A surface that mixes oily side chains with acidic ones poses a problem for any binder. Covering the hydrocarbon releases water favorably, but covering a neighboring carboxylate or backbone group is costly unless it receives a new polar partner. The site considered here, on a Halobacterial output domain-containing protein from Halobacteria, was of this kind, with leucines and glutamates lying close together across helix, loop and strand. The binder was an antibody Fv, altered by one change at a time. All structures and binding effects described here came from computation, not from measurement.

Target sequence: MNSLEPTADVDTADEQLSMAVVDLVARTSDTDPVELEPLYDAIDPDLLDSLPAEAGFTSLEFAYHGYIVTVTATGESVEVTLEDGGGSADESTDTRIDSSP

Starting heavy and light chains: VH: QVQLQESGPGLVKPSETLSLTCTVSGFSLTSYAVHWVRQAPGKGLEWLGVIYPKGAKIYNTPFTSRLTISVDTSKNQFSLKLSSVTAADTAVYYCARSEGDYIDHWGQGTLVTVSS VL: EIVLTQSPDFQSVTPKEKVTITCRASQSVDDYLHWYQQKPDQSPKLLIKHASELASGIPSRFSGSGSGTDFTLTINSLEAEDAATYYCQQSYSKVLTFGQGTKLEIK

The predicted pose of the binder on its target:
């Protein structure tokens, strides 16, 4: 699993954006998808899943599970990108570093 | 009564960041989507972006690399930051509220001039 | 991007006349088309929502019609206070766009 590449290109004929977002966040955070916060608490999934069909769609941004999620139209596909929003993963790493012998 | 009021500096130097705040009253930012719209002098209306009640944001394409919209629900405020401004960013900036899919209330607007 | 093209860009009009402004969308927007009035040095104000629904407090001389790609704003018996710029705006897309505007002046 390559957690350093927090980007996914979504072929919307084959996959809903809501599922692609959950999968990317789960892989990037090394977390079982069932243990993520419900996507509905962060964004209306219907809003997210409707974007590929919209003319003139450019990008959408929202916070989810400690990341800033950006969804961008790229020609005929949609790219999902994650940026660290100052999430708890960094806190855990700093704590473990301090306790190392 | 629903009100929106823009505030911020009226003059910004080129290459700097334009920063505006909209203070709202009579409604909750957790219940309505809010927008930024601008109008260059003598020109039409240009939609910049929206922030939804749950915090999701959509930016108009030309602005995706320079624009940030944020909200502070506890202060009844949302804000705009536009980086690397040029004279082309000189405009009246409006904050606005939408009910569903149409804008039903507008702020009074604030003129921002980008000048060296 | 959904482009809205208004006609005319400018019109000089006589009071009490009927005025018609059109908005043409580059693709169907169903009835997700709204009209705004902007008087000189003022903020825009909602006139018509969803192609034909008059907004609260708007005089009945204003009306809207159309669906799909072709929409019309009508002012029946123009009044001097109606001198303003009028904009259509679509919300069929989550990326909102405005028409370029139609300026009405009183002659």
């Amino acid at each position: 699993m390559n957690s350093l590449e927090p980007t996914a290109d979504v072929d919307t004929a084959d996959e809903q954006l809501s599922m692609a977002v959950v999968d990317l966040v789960a892989r990037t955070s090394d977390t079982d998808p069932v243990e993520l916060e419900p996507l509905y608490d962060a964004i209306d999934p219907d809003l997210l899943d409707s974007l590929p069909a919209e003319a003139g769609f450019t990008s959408l941004e929202f916070a989810y599970h400690g990341y800033i999620v950006t969804v961008t139209a790229t020609g005929e596909s949609v790219e999902v990108t994650l940026e660290d929003g100052g999430g708890s993963a960094d806190e855990s790493t700093d704590t473990r570093i301090d306790s190392s012998p | 009564q629903v009100q929106l009021q823009e505030s911020g500096p009226g003059l910004v130097k080129p290459s700097e960041t334009l920063s505006l705040t909209c203070t709202v009253s009579g409604f909750s930012l957790t219940s309505y989507a809010v927008h930024w719209v601008r109008q260059a002098p003598g020109k039409g209306l240009e939609w910049l972006g929206v922030i939804y009640p749950k915090g999701a944001k959509i930016y108009n394409t030309p602005f995706t690399s320079r624009l940030t919209i944020s909200v502070d629900t506890s202060k009844n405020q949302f804000s705009l930051k536009l980086s690397s401004v040029t004279a082309a960013d000189t405009a009246v900036y409006y904050c606005a509220r939408s009910e569903g899919d149409y804008i039903d209330h507008w702020g009074q607007g604030t003129l921002v001039t980008v000048s060296s | 991007e959904i482009v809205l093209t208004q006609s005319p860009d400018f019109q000089s009009v006589t009071p009490k006349e009927k005025v018609t402004i059109t908005c043409r969308a580059s693709q169907s927007v169903d009835d997700y088309l709204h009209w705004y009035q902007q008087k000189p040095d003022q903020s825009p104000k909602l006139l018509i929502k969803h192609a034909s629904e008059l907004a609260s407090g708007i005089p009945s001389r204003f009306s809207g019609s159309g669906s799909g790609t072709d929409f019309t704003l009508t002012i029946n018996s123009l009044e001097a206070e109606d001198a303003a710029t009028y904009y259509c705006q679509q919300s069929y897309s989550k990326v909102l766009t405005f028409g370029q505007g139609t300026k009405l002046e009183i002659k």

Residues were numbered sequentially along each chain, without an antibody numbering scheme. At the start, heavy Y52 in CDR-H2 lay against target L47, heavy K54 and A56 against target I43, and heavy I58 against target L60. Heavy K57 paired with target E61 through both backbone and charge, and heavy T61, in the framework, hydrogen-bonded to target T58. Light I2 and S93 met target A55, while light K94 in CDR-L3 spanned target L47 and E54.

The first design changed light V to F at position 95, in CDR-L3, and as a result predicted affinity was lost. The valine had only grazed target G56, F57 and T58. With phenylalanine the complex could not be placed reliably, which suggested that the loose contact had not meant room for a ring. Valine stayed.

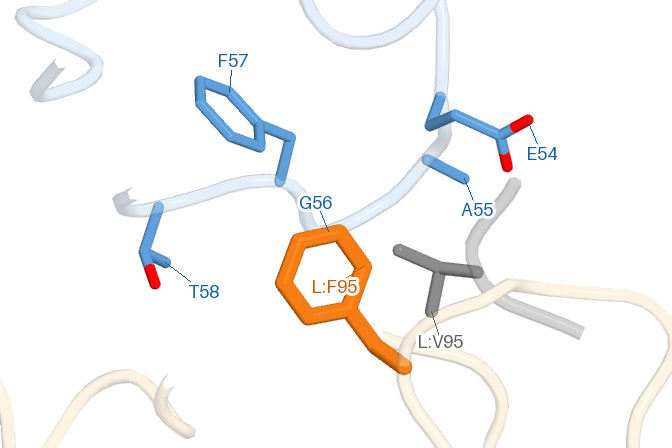
Light V to F at position 95 is shown beside target E54 through T58, with the old side chain gray, the new one orange and target residues blue. Throughout, dashed lines are the polar contacts of just the one model drawn; the text counts only contacts that most of the models share.

Swapping heavy G to D at position 55, in CDR-H2, left a weaker predicted binder than the starting design. The glycine had just brushed target E61, and the aspartate design had no dependable pose. Repulsion between the two acids was conceivable, but so was strain in the loop, since glycine permits backbone angles that other residues resist.

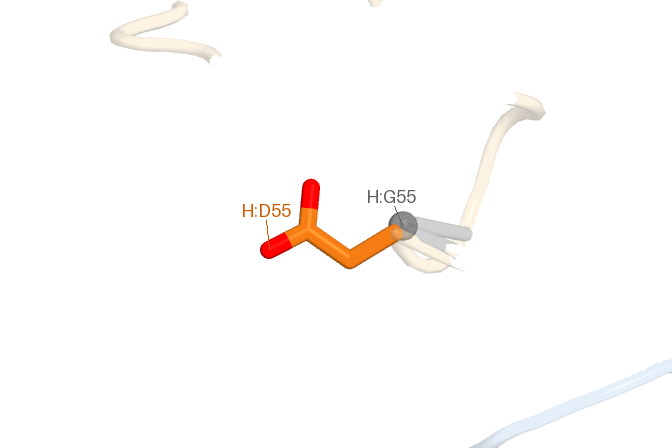
Heavy G to D at position 55 is laid onto the earlier pose, with no target residue near enough to draw.

For the design with heavy K to A at position 54, predicted affinity fell relative to the start. The lysine had donated a hydrogen bond to the backbone of target Y40 and rested against target I43. A methyl group has neither that donor nor that reach, a plausible reason why no clear binding arrangement emerged.

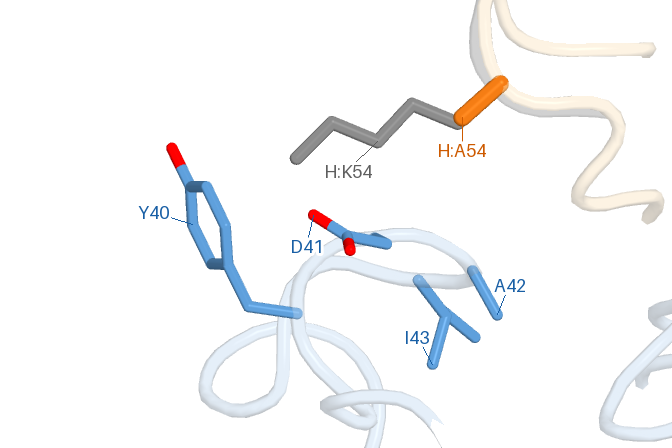
Heavy K to A at position 54 is laid onto the earlier pose beside target Y40, D41, A42 and I43.

Heavy G to K at position 55 was tried next, and modelled binding dropped. The glycine's faint contact with target E61 again gave way to an uncertain pose. Because both charges had now fared poorly here, a need for glycine's small size or backbone freedom was a better inference than repulsion.

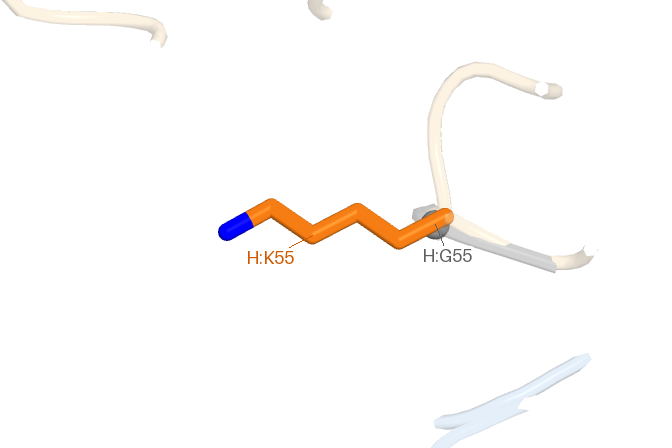
Heavy G to K at position 55 is superimposed on the earlier pose, with no target residue within drawing distance.

Relative to the starting design, still the best so far, light V to Y at position 95 was predicted to bind worse. Where valine had skimmed target G56 through T58, tyrosine yielded no trustworthy placement. Its hydroxyl did not rescue the aromatic ring, consistent with limited space beside this target loop.

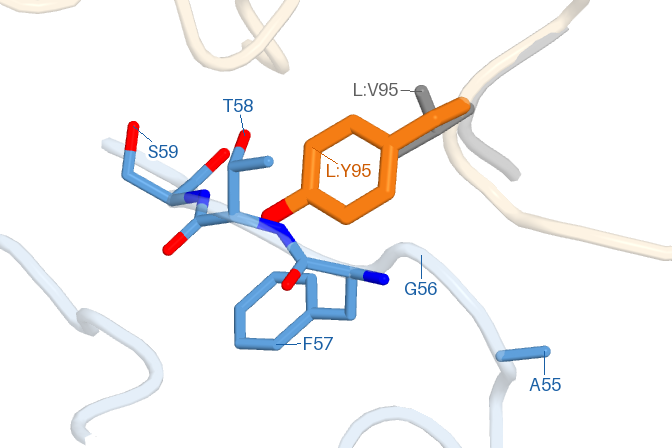
Light V to Y at position 95 is laid onto the earlier pose next to target A55 through S59.

As a result of changing heavy Y to M at position 52, predicted affinity was gained. Both side chains lay against target L47, but with methionine the binder settled differently. Heavy I58 moved from target L60 to L51, and heavy T64 met target S59. Light K94 also reached target L51, while giving up its salt bridge to target E54. A slim, flexible thioether may have allowed a better fit to the helical leucines than a rigid ring, enough to outweigh the lost ion pair. The change was carried forward.

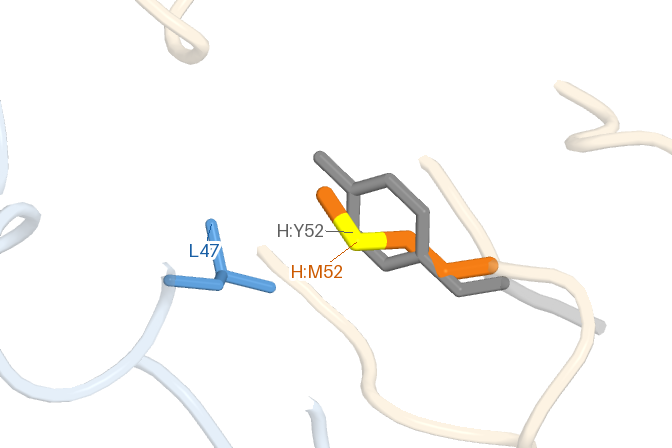
Heavy Y to M at position 52 is shown with target L47.

On that background, swapping light K to H at position 94 made a far stronger predicted binder. Like the lysine, histidine touched target L47, L51 and E54 and bonded to E54 through its backbone. In an adjusted pose, it also formed a side-chain hydrogen bond to that glutamate. Imidazole offers a flat face to hydrocarbon and a polar edge to a carboxylate, a combination that probably suited this mixed patch. The design with heavy M52 and light H94 became the best so far.

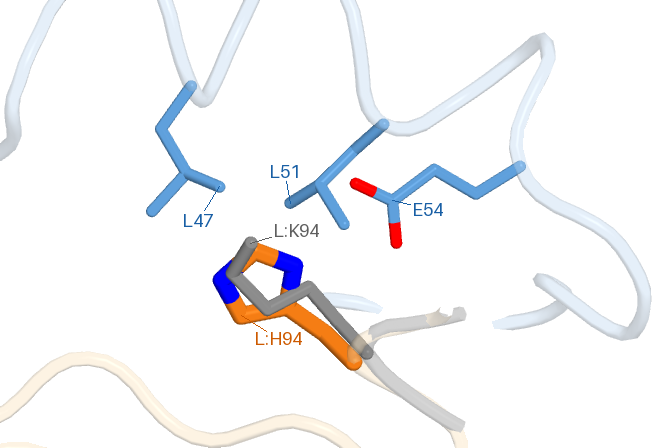
Light K to H at position 94 is shown among target L47, L51 and E54.

For the design with light H to M at position 94, computed affinity fell sharply. Histidine's contacts with target L47, L51 and E54 were replaced by a pose too uncertain to interpret. Methionine could in principle have suited the leucines, but it had no side-chain donor for the glutamate, suggesting that hydrophobic contact alone was insufficient.

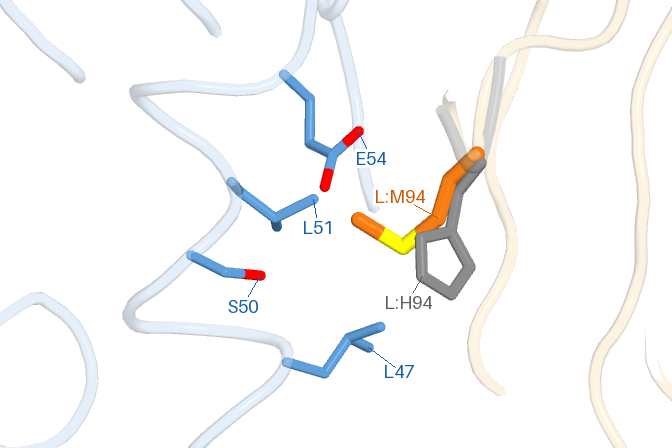
Light H to M at position 94 appears with target L47, S50, L51 and E54.

When heavy A to H at position 56 was tried, modelled binding dropped steeply. This CDR-H2 alanine had touched only target I43, whereas histidine also reached target L47, L60 and F62. The binder shifted, however, parting heavy M52 from target L47 and heavy K54 from target A42, against which it had come to rest. The ring may have displaced useful neighbors while burying polar atoms among oily groups. Alanine was kept.

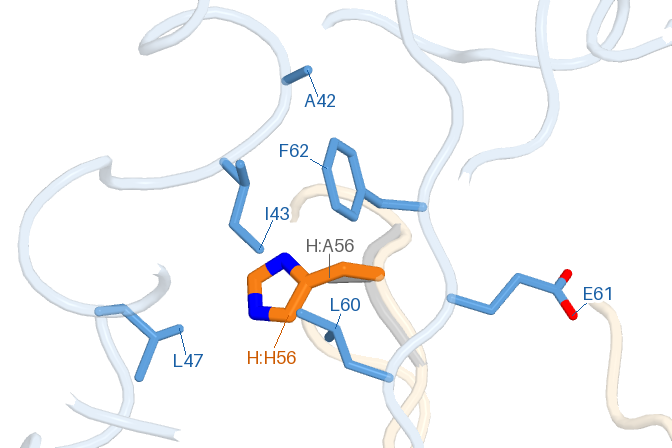
Heavy A to H at position 56 is shown near target I43, L47, L60 and F62, with the old binder laid onto the new pose.

Relative to the best design so far, heavy Y to R at position 59 was expected to bind better. The tyrosine, in CDR-H2, had paired backbone to backbone with target S59. After a shift in pose, arginine hydrogen-bonded to that strand residue through its side chain instead. A long cationic donor may have suited this acidic target, although the exchange of bonds did not by itself explain the gain. Heavy R59 was carried forward with heavy M52 and light H94.

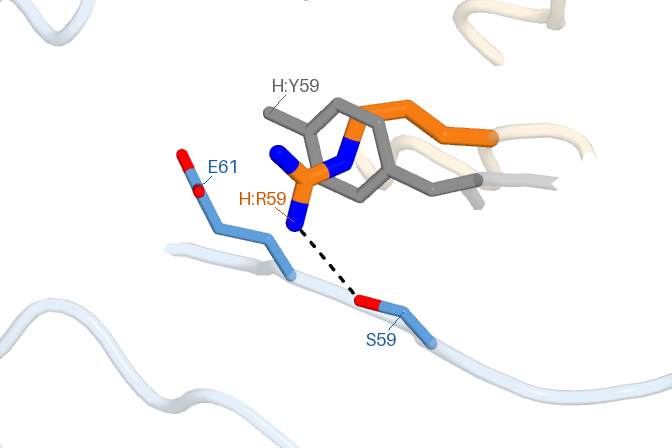
Heavy Y to R at position 59 is shown beside target S59 and E61.

With the change of light H to Y at position 94, much predicted affinity was lost. Tyrosine preserved the packing against target L47, L51 and E54 and the backbone bond, but not the side-chain bond to E54. As the binder moved, light S93 traded its bond to the backbone of target A55 for one to target E54, and light I2 lost A55 too. An aromatic face was apparently no substitute for histidine's size and donor placement.

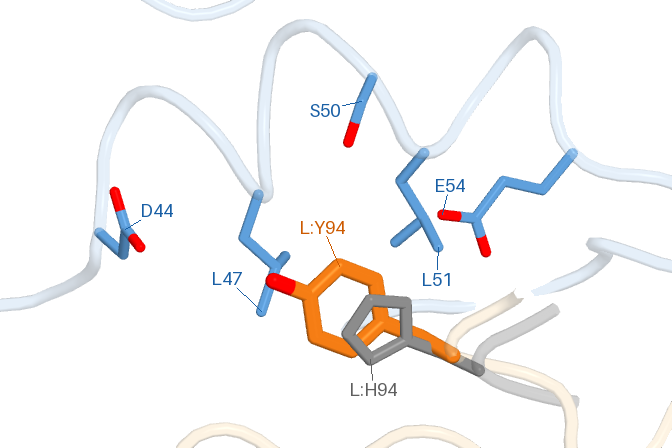
Light H to Y at position 94 appears among target D44, L47, S50, L51 and E54.

Swapping light H to K at position 94, which restored the original residue, left a weaker binder by prediction. Lysine kept the same packing partners and backbone bond, and the only contact to disappear was the side-chain hydrogen bond to target E54. This was the cleanest indication that the bond mattered, and that a nearby positive charge could not replace it. Histidine stayed.

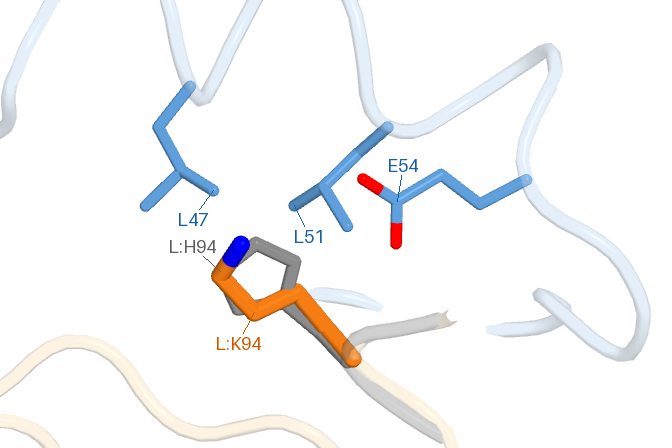
Light H to K at position 94 is shown with target L47, L51 and E54.

For light V to P at position 95, predicted affinity fell far below that of the best design so far. Both residues rested against target G56, but the pose changed. Heavy I58 gained contact with target L60, and light S93 with target E54. Meanwhile heavy K57 lost its packing against target E61, heavy R59 its bond to target S59, and light I2 its contact with target A55. Proline's constrained backbone may have reshaped CDR-L3 and so unsettled both chains.

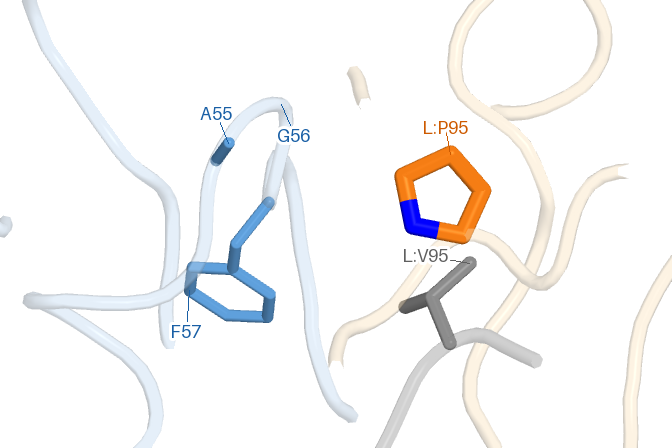
Light V to P at position 95 is shown beside target A55, G56 and F57.

Heavy K to W at position 57 was tried, and binding dropped in the model. Tryptophan retained this CDR-H2 residue's backbone pairing and packing with target E61 but could not form its salt bridge. Heavy R59 took up that role and abandoned target S59. New contacts of heavy K54 with target Y40 and heavy I58 with target L60 did not compensate, so the strand seemed better served when its serine and glutamate each had a polar side-chain partner.

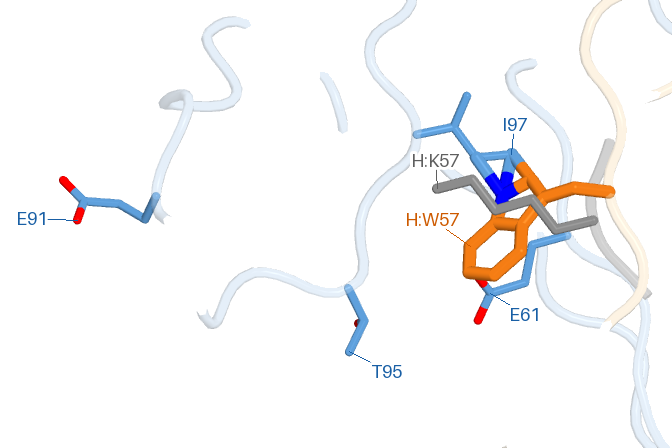
Heavy K to W at position 57 appears with target E61, E91, T95 and I97.

Relative to the best design so far, heavy I to D at position 58 was predicted to bind far worse. The isoleucine, in CDR-H2, had nestled against target L51, and with aspartate no reliable complex was found. The likely cost was that of stripping water from a carboxylate in hydrophobic surroundings.

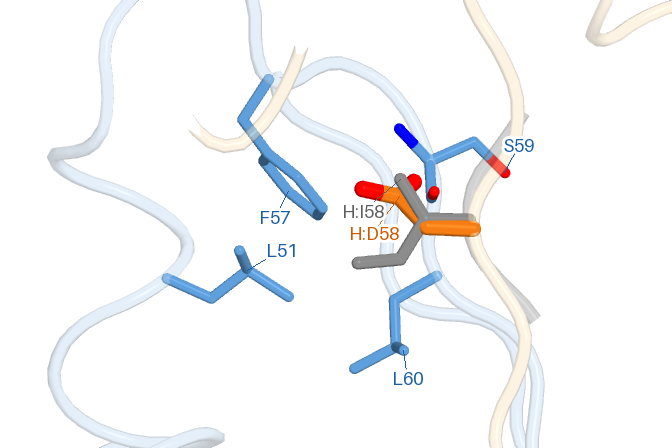
Heavy I to D at position 58 is laid onto the earlier pose near target L51, F57, S59 and L60.

As a result of changing heavy I to L at position 58, predicted affinity was neither appreciably gained nor lost. In a shifted pose, leucine kept target L51 and also touched target F57 and L60. Hydrophobic character seemed to matter more here than branching or a wider spread of contacts. Isoleucine was retained.

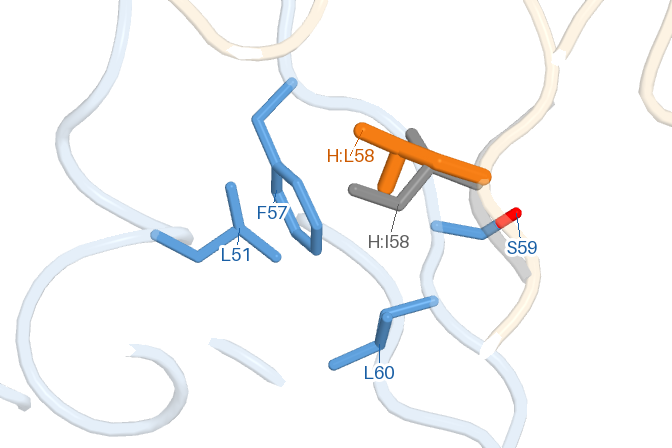
Heavy I to L at position 58 is shown among target L51, F57, S59 and L60.

Swapping heavy K to Y at position 54 left a weaker predicted binder. Lysine had bonded to the backbone of target Y40 and leaned on target A42, whereas tyrosine, with the binder repositioned, only lay against target I43. Together with the alanine result, this suggested that the position depended on a flexible donor able to reach the target backbone.

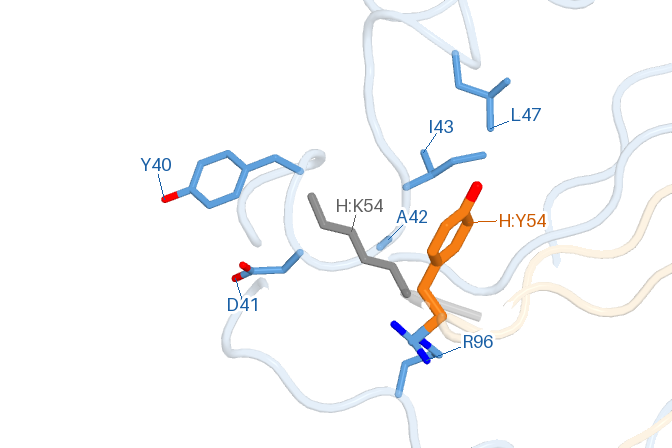
Heavy K to Y at position 54 appears with target Y40 through I43, L47 and R96.

The best design overall combined heavy Y to M at position 52, heavy Y to R at position 59 and light K to H at position 94. It was predicted to bind far better than the start, and its interface was modelled with confidence.

Final heavy and light chains: VH: QVQLQESGPGLVKPSETLSLTCTVSGFSLTSYAVHWVRQAPGKGLEWLGVIMPKGAKIRNTPFTSRLTISVDTSKNQFSLKLSSVTAADTAVYYCARSEGDYIDHWGQGTLVTVSS VL: EIVLTQSPDFQSVTPKEKVTITCRASQSVDDYLHWYQQKPDQSPKLLIKHASELASGIPSRFSGSGSGTDFTLTINSLEAEDAATYYCQQSYSHVLTFGQGTKLEIK

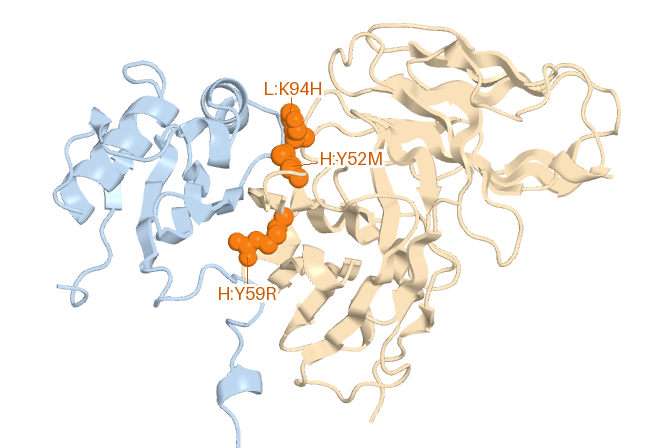
The whole final complex is shown with the target pale blue, the binder pale orange and the side chains that differ from the start as orange spheres.

The predictions favored a binder that covered the target's helical leucines while satisfying the polar groups around them. The clearest preference was for histidine at light 94, lying against target L47 and L51 and hydrogen-bonding to target E54. The same leucines were well served by flexible methionine at heavy 52 and by isoleucine or leucine at heavy 58. Around this core, long basic side chains were favored: lysine at heavy 54 for the backbone of target Y40, lysine at heavy 57 for target E61, and arginine at heavy 59 for target S59. Heavy T61 and T64 and light I2 and S93 supported the interface along target A55 to T58, although their preferences went untested.

The predictions disfavored a charged residue in place of heavy G55, histidine in place of the small heavy A56, an acid at heavy 58, and an aromatic ring or proline in place of light V95. They also went against trading the polar contacts of heavy K54, heavy K57 or light H94 for packing alone.